# An antibody Fv against an actinomycete alcohol dehydrogenase

The surface covered by the binder consisted of short strands bearing exposed tyrosines, bordered by loops rich in proline and charged residues. It belonged to a sequence described as an alcohol dehydrogenase from Actinomycetota, possibly just one domain of the protein.

Target sequence: MIIRECSRPSCRGEAVTTLTYDYRDSLVVVGPLSPTPEPHSYDLCAVHTDRLSAPQGWQIVRYVVAD

Starting Fv: VH: QVQLVQSGAEVKKPGSSVKVSCKASGGYFSMESISWVRQAPGQGLEWMGGIAPFIDVTNYAQKFQGRVTITADESTSTAYMELSSLRSEDTAVYYCARDGSYRRSRRYGIVDANVIWGQGTTVTVSS VL: QSALTQPASVSASPGQSITISCTGTSSDSGILDYVSWYQQHPGKAPKLLIFDVTGRPSGVSHRFSGSKSGNTASLTISGLQAEDEADYYCASDAERQHYVFGTGTKVTVL

Predicted structure:
């Protein structure tokens, strides 16, 4: 069984989002936890999702998947 | 224009350690997710591990667990890979790479991918 | 050893097409979900050719295409040219913390 915990060091929170980078548009893209682990992505708990901030020149895009 | 410039070639004795640097320029370092890949002479590519400073995550390939340490110094925009207890089979070219391959949600899609490689650092381990 | 196996070499004449296979050693259907392909000329760093099984980076020739079926991913080079003579590697993240390269394929242009 794959354990989906927050990727942050020392965090024991359950992951609820998946974070990826978009280097072309300088975006940090955060959405609902992916169905399976994805390459070049990271999982975050709700607390760390809410605390994200981007450096100057980057944006954080948060989305919800519509069915 | 991100560039990755690596430290120079090294000659090491068995049992010692090597620390290779990878300086990023032209980008914002905390966003540089850096991987380390090596290639022994006449051999294939071998992933060693990587670091994502923005989220403070470091991963290691099982083969190198316990011998490799990957770190980043944001003040100098430099990533490091240190390999300890060197053996002759550790003779290789060591690359750092910023992996720009990524997957987004269905709404945003995958737009493009660009992997930036350092020039490579030759490490020779010999008696 | 490597979870991804490639033929050691493939050769063809200019203008022909070749296909390089990348076969997983496990029947786990996730191992090839996110396959990349790299080209490496002697003495140079690798270059990304294909990401996410079929995606082609900007600036990469349409002669390169990727696909997968079952437990095998494939890179096809059509209209083979002299500069395509190089080593080619598939790569996959079978688990997020366990990235792996394939065994590599030398392509020779006759």
């Amino acid at each position: 069984m794959i354990i989906r915990e927050c990727s942050r060091p020392s965090c024991r929170g359950e992951a609820v989002t998946t974070l990826t980078y978009d280097y072309r548009d300088s975006l940090v893209v955060v959405g609902p936890l992916s169905p399976t682990p994805e390459p070049h992505s990271y999982d975050l708990c709700a607390v760390h999702t809410d605390r994200l901030s981007a450096p100057q020149g980057w944006q954080i895009v948060r989305y919800v998947v519509a069915d | 224009q991100v560039q990755l410039v690596q430290s120079g070639a090294e000659v090491k004795k068995p049992g010692s350690s090597v620390k290779v640097s990878c300086k990023a320029s032209g980008g914002y370092f905390s966003m540089e997710s850096i991987s380390w890949v090596r290639q022994a002479p006449g051999q294939g590519l071998e992933w060693m591990g990587g670091i994502a400073p923005f989220i403070d995550v470091t991963n290691y390939a099982q083969k190198f667990q316990g011998r490799v340490t990957i770190t980043a110094d944001e003040s100098t925009s430099t990533a490091y890979m240190e390999l300890s207890s060197l053996r002759s089979e550790d003779t290789a070219v060591y690359y750092c790479a910023r992996d720009g391959s990524y997957r987004r949600s269905r709404r945003y899609g995958i737009v493009d991918a660009n992997v930036i490689w350092g020039q490579g650092t030759t490490v020779t381990v010999s008696s | 050893q490597s979870a991804l196996t490639q033929p050691a070499s493939v050769s063809a004449s200019p203008g022909q097409s070749i296909t390089i296979s990348c076969t997983g050693t496990s029947s786990d259907s996730g191992i090839l979900d996110y396959v990349s392909w790299y080209q490496q000329h002697p003495g140079k760093a690798p270059k990304l050719l294909i990401f996410d099984v079929t995606g082609r980076p900007s600036g990469v020739s349409h002669r390169f295409s990727g696909s997968k079926s079952g437990n095998t991913a494939s890179l096809t080079i059509s209209g083979l040219q002299a500069e395509d003579e190089a080593d080619y590697y598939c790569a996959s993240d079978a688990e997020r913390q366990h990235y792996v390269f394939g065994t590599g394929t030398k392509v020779t242009v006759l």

Every structure and every change in binding was predicted, with nothing measured. Binder residues are labelled VH or VL and numbered sequentially along each chain, without an antibody numbering scheme. Each variant was built on, and compared with, the parent sequence, meaning the best design up to that point.

## The CDR3 loops and the surface around target Tyr42

The first variant, carrying VH Gly100 to Tyr and VL Gln97 to Tyr, was predicted to match the parent sequence in binding. VL Gln97 had made no steady contact, whereas the tyrosine hydrogen-bonded to target Ser7 and packed against target Tyr42. VH Tyr100 made a backbone hydrogen bond to target His40, but VH Asp99 lost its bond to that histidine. Gains and losses may have cancelled, and the parent sequence stayed.

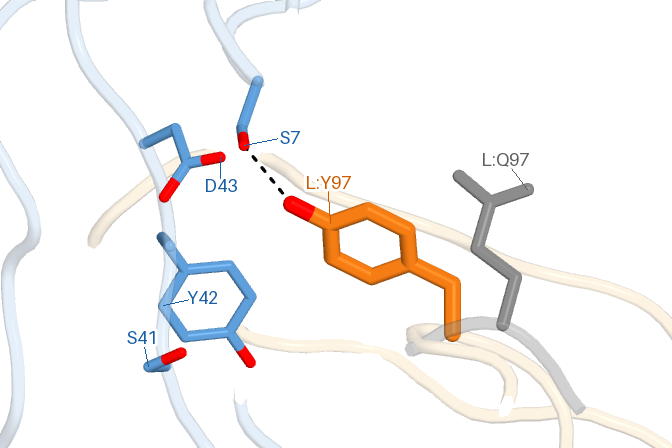
VL Gln97 to Tyr near target Ser7, Ser41 and Tyr42, with the old side chain gray, the new one orange and target residues blue. These views use one predicted model apiece and draw its polar contacts as dashes; only those that persist from model to model count as bonds in the text.

Once VH Ser30 to Arg, VH Tyr102 to Leu, VL Asp93 to Glu and VL Gln97 to Tyr were introduced, the modelled interaction strengthened. VH position 102, in CDR-H3, moved from target Asp22 to Tyr23, a plausible partner for a nonpolar leucine. VL Tyr97 reached target Ser7, Tyr42 and the Ser41 backbone. VL Glu93 kept the contact with target Pro39, and VH Arg30 found no steady partner. No single replacement could be credited, and all four entered the parent sequence.

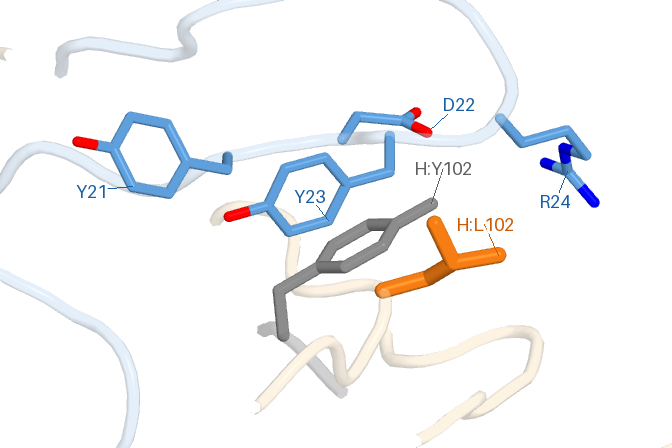
VH Tyr102 to Leu beside target Asp22, Tyr23 and Arg24.

VH Ala52 to Asn was modelled with VH Arg103 to Ile, and the pair appeared to impair binding. Where the CDR-H2 alanine had simply rested against target Tyr42, asparagine added hydrogen bonds to target Tyr21 and Tyr42. VH position 103 gave up a backbone bond to target Tyr21 and contact with His40, touching Asp22 instead. Either change could have been responsible, and neither was kept.

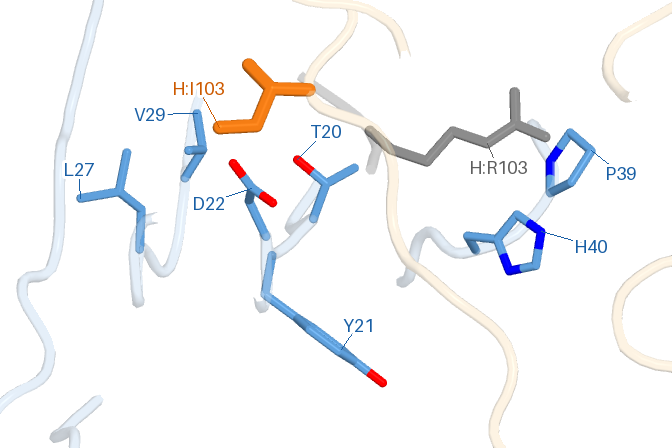
VH Arg103 to Ile near target Tyr21, Asp22 and His40.

A variant combining VH Ala52 to Asn with VH Gly100 to Tyr was predicted to underperform the parent sequence. The asparagine bonded to the same target tyrosines, and VH Tyr100 leaned on target Tyr23, which glycine had only grazed. VL Tyr99, however, left target His40. An enclosed amide must shed its water, so its hydrogen bonds may have brought no net gain. The variant was dropped.

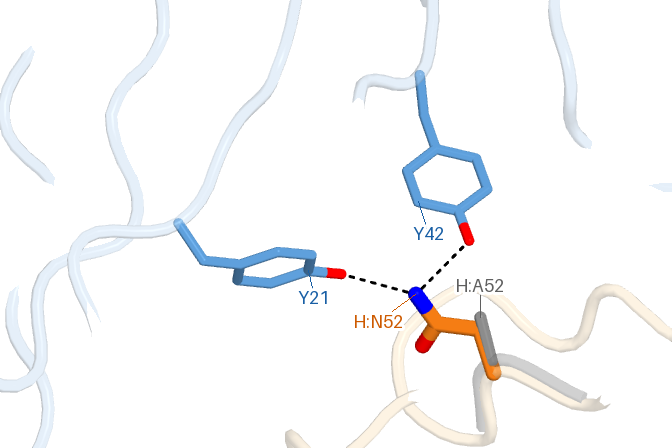
VH Ala52 to Asn beside target Tyr21 and Tyr42.

With VH Ile55 to Asn, VH Ser101 to Val, VH Arg107 to Ile and VL Tyr97 to Phe, the computed interaction weakened. Lacking a hydroxyl, VL Phe97 lost the bonds to target Ser7 and Ser41. VH Asn55 still touched target Tyr42, VH Val101 added target Tyr21, and VH position 107 left target Tyr63. The whole binder also shifted, taking VH Met31 away from target Tyr23, Pro55 and Trp58, which made the cause hard to assign. Nothing was retained.

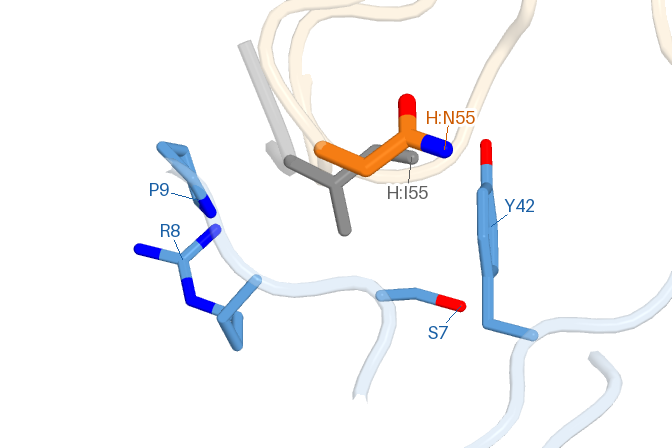
VH Ile55 to Asn near target Ser7, Arg8 and Tyr42, with the old binder laid onto the new pose.

## Target His40 and the patch around target Pro55

Modelling VH Ser33 to Asn, VH Asp99 to Glu and VH Ser101 to Phe suggested that binding was essentially unaffected. Marginal contacts became hydrogen bonds, from VH Asn33 to target Tyr42 and from VH Glu99 to target His40. VH Phe101 lay against that histidine, as serine had. These exposed polar groups could also bond to water, perhaps explaining the lack of gain, and the parent sequence stood.

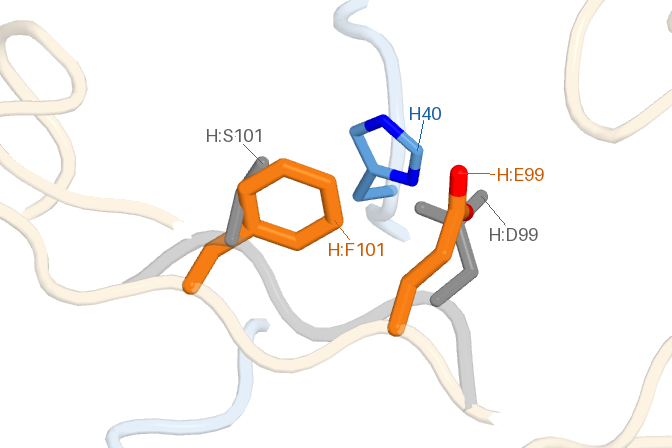
VH Ser101 to Phe and VH Asp99 to Glu beside target His40.

The variant bearing VH Tyr28 to Ala, VH Phe54 to Ile and VL Tyr34 to Phe was expected to bind less well. Its placement was too uncertain for new contacts to be read. Previously, VH Tyr28 had covered target Pro55 and Trp58, VH Phe54 had met target Tyr21, Val28, Leu52 and Pro55, and VL Tyr34 had touched target Pro39. Shrinking both VH rings may have removed too much nonpolar contact. The variant was set aside.

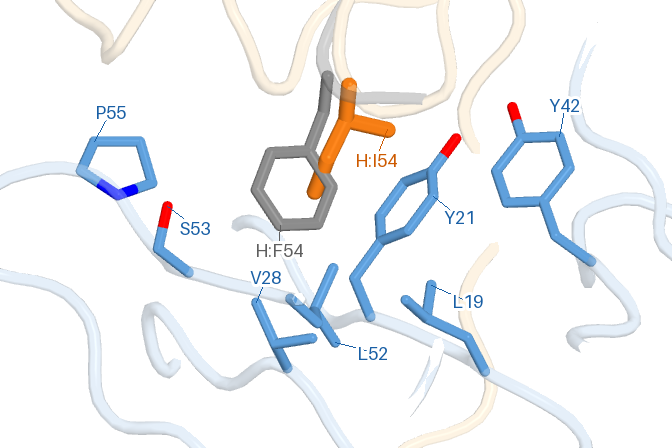
VH Phe54 to Ile near target Tyr21, Val28, Leu52 and Pro55.

After VH Arg103 to Thr, VH Arg104 to Tyr, VL Tyr34 to Arg and VL Tyr97 to Lys, the predicted interaction weakened, again without a reliable binding geometry. The replacements removed VH Arg104, which had formed salt bridges with target Asp22 and Asp25, and put positive charges where VL rings had met target Pro39 and Tyr42. Such charges could have suited those surfaces poorly, but the cause remained open. None was kept.

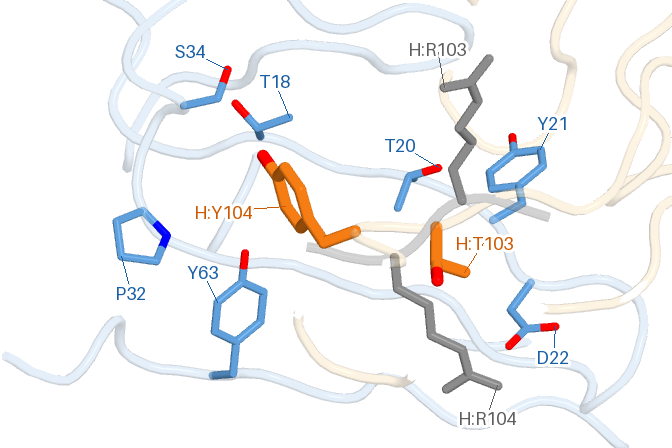
VH Arg104 to Tyr and VH Arg103 to Thr near target Thr20, Tyr21 and Asp22.

VH Tyr28 to Thr, VH Ser33 to Asp and VH Ser101 to Phe together appeared to enhance binding in the model. In CDR-H1, threonine preserved the packing against target Pro55 and Trp58 and added a hydrogen bond to Trp58. VH Asp33 bonded to target Tyr21 and Tyr42, which serine had scarcely reached; a carboxylate is a good acceptor for tyrosine hydroxyls. VH Phe101 stayed against target His40. Its earlier appearance in a neutral variant hinted, without proof, that CDR-H1 supplied the gain. All three were carried forward.

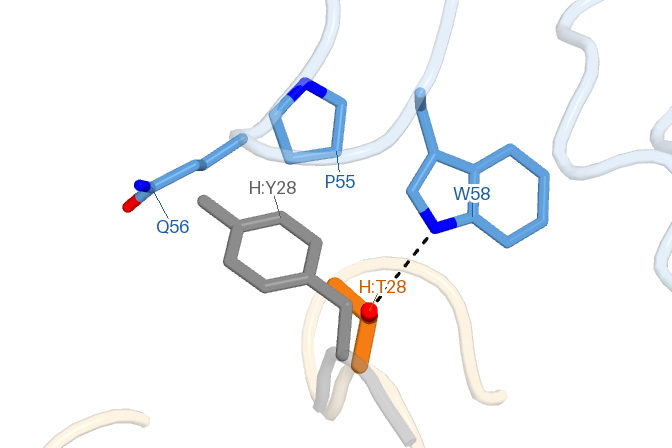
VH Tyr28 to Thr beside target Pro55, Gln56 and Trp58.

## The CDR-H2 tip and the CDR-H3 arginines

A variant with VH Ile55 to Tyr and VL Tyr99 to Asn was predicted to fall far below the parent sequence. The larger VH side chain reached target Leu19 and Leu44 but lost a backbone bond to target Arg8. Its neighbours suffered too: VH Phe54 left target Val28 and Ser53, and VH Val57 left target Ser7. The ring may have displaced the loop, while VL Asn99 also gave up target His40. Both replacements were discarded.

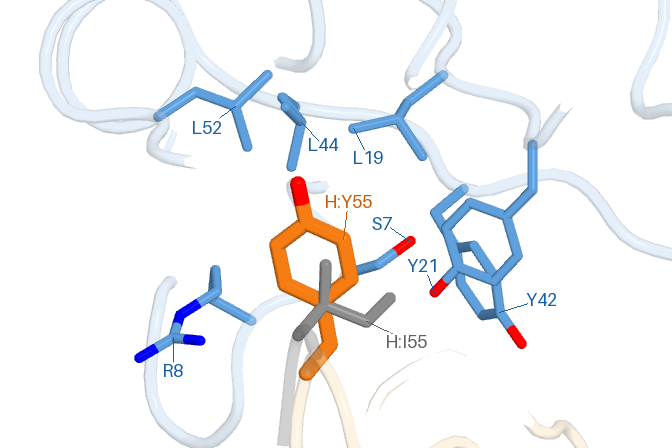
VH Ile55 to Tyr among target Leu19, Tyr42 and Leu44.

When VH Arg30 to Gln, VH Ile55 to Trp and VL Tyr97 to Asn were introduced, the modelled interaction weakened. Tryptophan packed broadly and bonded to target Tyr21, and VH Gln30 reached target Pro55. Yet VH Phe54 again lost target Val28 and VH Val57 lost target Ser7, suggesting that bulk at VH position 55 disturbed its neighbours. VL Asn97 also lost the bonds to target Ser7 and Ser41. The parent sequence remained.

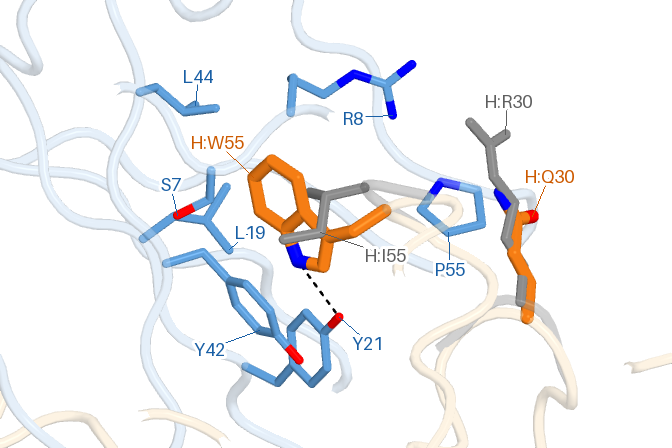
VH Ile55 to Trp and VH Arg30 to Gln, with target Leu19, Tyr21, Tyr42 and Pro55.

VH Arg104 to Leu with VH Arg107 to Gly appeared to leave computed binding about the same. Leucine gave up the salt bridge to target Asp22 and only brushed target Val29. Glycine exchanged glancing contacts for a backbone bond to target Tyr63. Neither arginine seemed essential, although the changes could have offset each other, and the variant was not adopted.

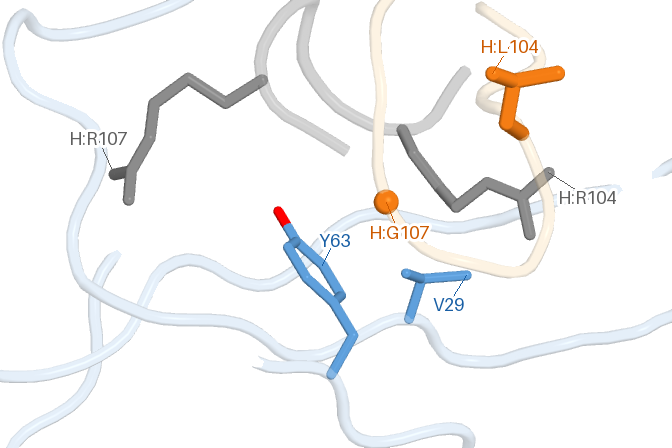
VH Arg107 to Gly and VH Arg104 to Leu near target Val29 and Tyr63, with the old binder laid onto the new pose.

Carrying VH Phe54 to Met and VL Tyr34 to Trp, the binder was predicted to underperform the parent sequence. Methionine held target Tyr21, Val28 and Leu52 but missed Ser53 and Pro55, and VH Asp33 lost its bond to target Tyr21, although VH Asp56 gained a salt bridge to target Arg8. VL Trp34 kept the contacts with target Glu38 and Pro39. A flat ring probably filled the VH site better than a flexible chain. Neither change was retained.

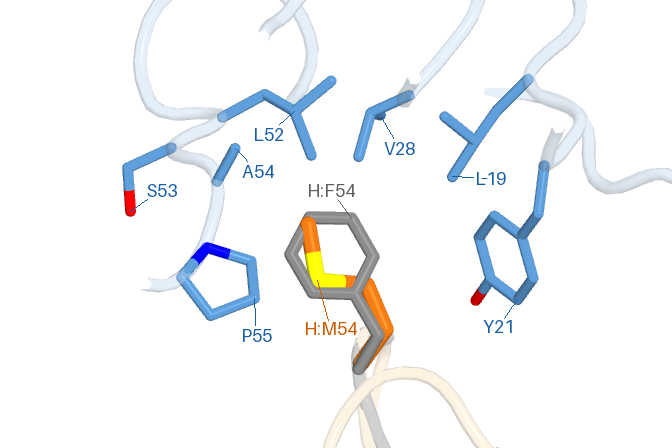
VH Phe54 to Met among target Tyr21, Val28, Leu52 and Pro55.

Once VH Arg103 to Ile and VL Tyr97 to Thr were in place, the predicted interaction strengthened. VH position 103 traded a backbone bond to target Thr20 for packing against Arg24, possibly easing repulsion between like charges. VL Thr97 lost the bonds to target Ser7 and Ser41 and hardly touched Tyr42, while VL Glu93 gained a bond to target His40. The contacts explained the gain only partly. VH Ile103 had fared worse alongside VH Asn52 in an earlier background, so context evidently mattered. Both replacements joined the parent sequence.

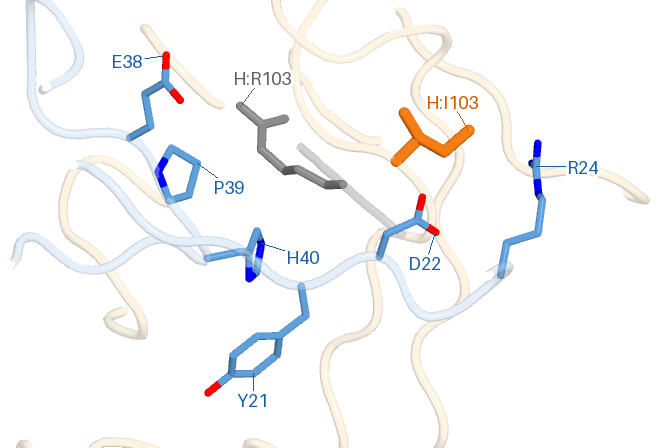
VH Arg103 to Ile near target Asp22, Arg24 and His40.

VH Ala52 to Asn, VH Ile55 to Leu and VL Gly30 to Arg were modelled together and appeared to impair binding severely. Asparagine again bonded to target Tyr21 and Tyr42, leucine touched target Arg8 and Tyr42, and VL position 30 stayed out of steady contact. Meanwhile VH Asp33 lost packing against target Tyr21 and VH Thr28 left target Pro55. Crowding near the tyrosines was a possible cause, and the variant was rejected.

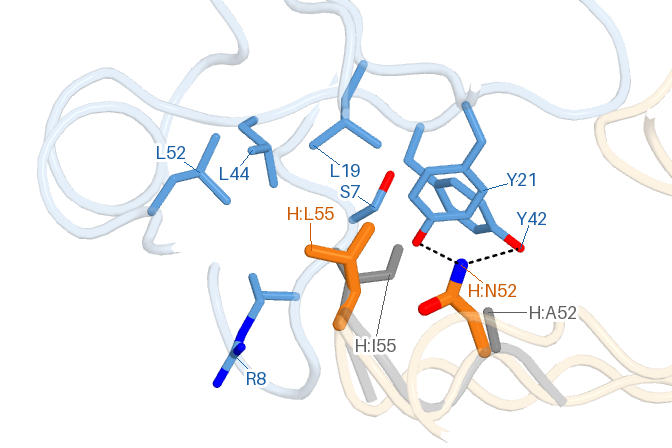
VH Ile55 to Leu and VH Ala52 to Asn near target Arg8, Tyr21 and Tyr42.

The variant with VH Ile55 to Glu, VH Arg98 to Met, VH Gly100 to Leu and VH Phe101 to Val was predicted to bind far less well, and could not be placed with confidence. It put a charge where isoleucine had covered target Tyr42 and altered the CDR-H3 residues facing target Tyr23 and His40. Any of these could have contributed, and none was kept.

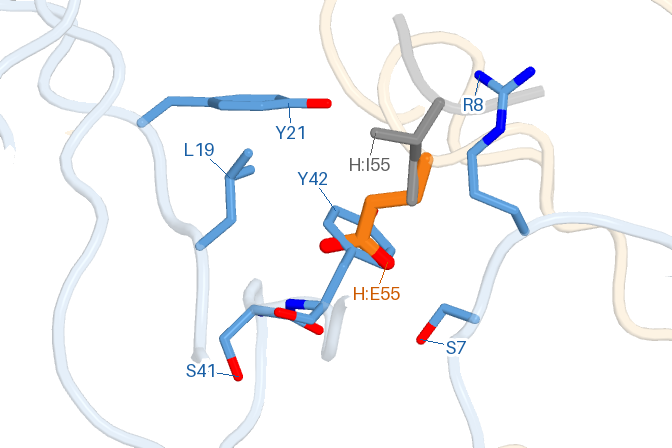
VH Ile55 to Glu near target Arg8, Tyr21 and Tyr42, with the variant laid onto the earlier design's pose.

## The interface as a whole

The best design differed from the start by VH Thr28, Arg30, Asp33, Phe101, Leu102 and Ile103, and VL Glu93 and Thr97. It was predicted to bind far better than the starting Fv, with moderate confidence in the modelled interface.

Final Fv: VH: QVQLVQSGAEVKKPGSSVKVSCKASGGTFRMEDISWVRQAPGQGLEWMGGIAPFIDVTNYAQKFQGRVTITADESTSTAYMELSSLRSEDTAVYYCARDGFLIRSRRYGIVDANVIWGQGTTVTVSS VL: QSALTQPASVSASPGQSITISCTGTSSDSGILDYVSWYQQHPGKAPKLLIFDVTGRPSGVSHRFSGSKSGNTASLTISGLQAEDEADYYCASEAERTHYVFGTGTKVTVL

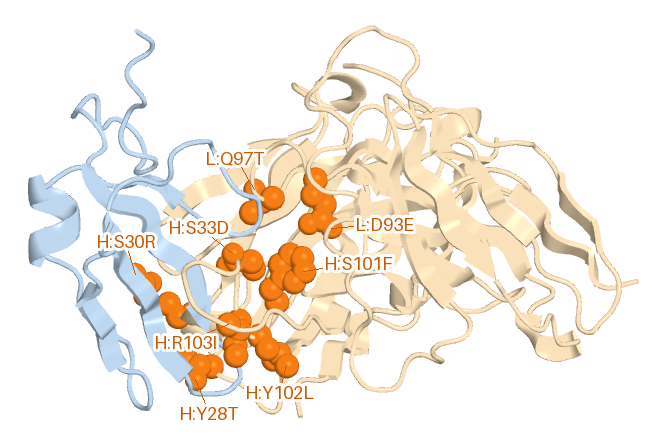
The final complex, with the target pale blue, the binder pale orange and side chains that differ from the start as orange spheres.

Although no replacement was tested alone, the predictions favored a close fit around target Tyr21 and Tyr42: an acceptor such as aspartate at VH 33, a small alanine at VH 52 and isoleucine at VH 55. The adjoining patch of target Val28, Leu52, Pro55 and Trp58 suited nonpolar cover from VH Phe54 and Met31, with VH Thr28 adding a hydrogen bond.

Target His40 was held by VH Asp99, VH Phe101 and VL Glu93, while target Tyr23 and Arg24 suited aliphatic side chains at VH 102 and 103. VL Tyr34 covered target Pro39, and VL Arg96, never varied, paired with target Asp43.

The predictions argued against asparagine at VH 52, against bulkier, polar or differently branched residues at VH 55, and against losing the ring at VH 54. Above all, they gave little reward for new contacts that came at the expense of neighbouring ones.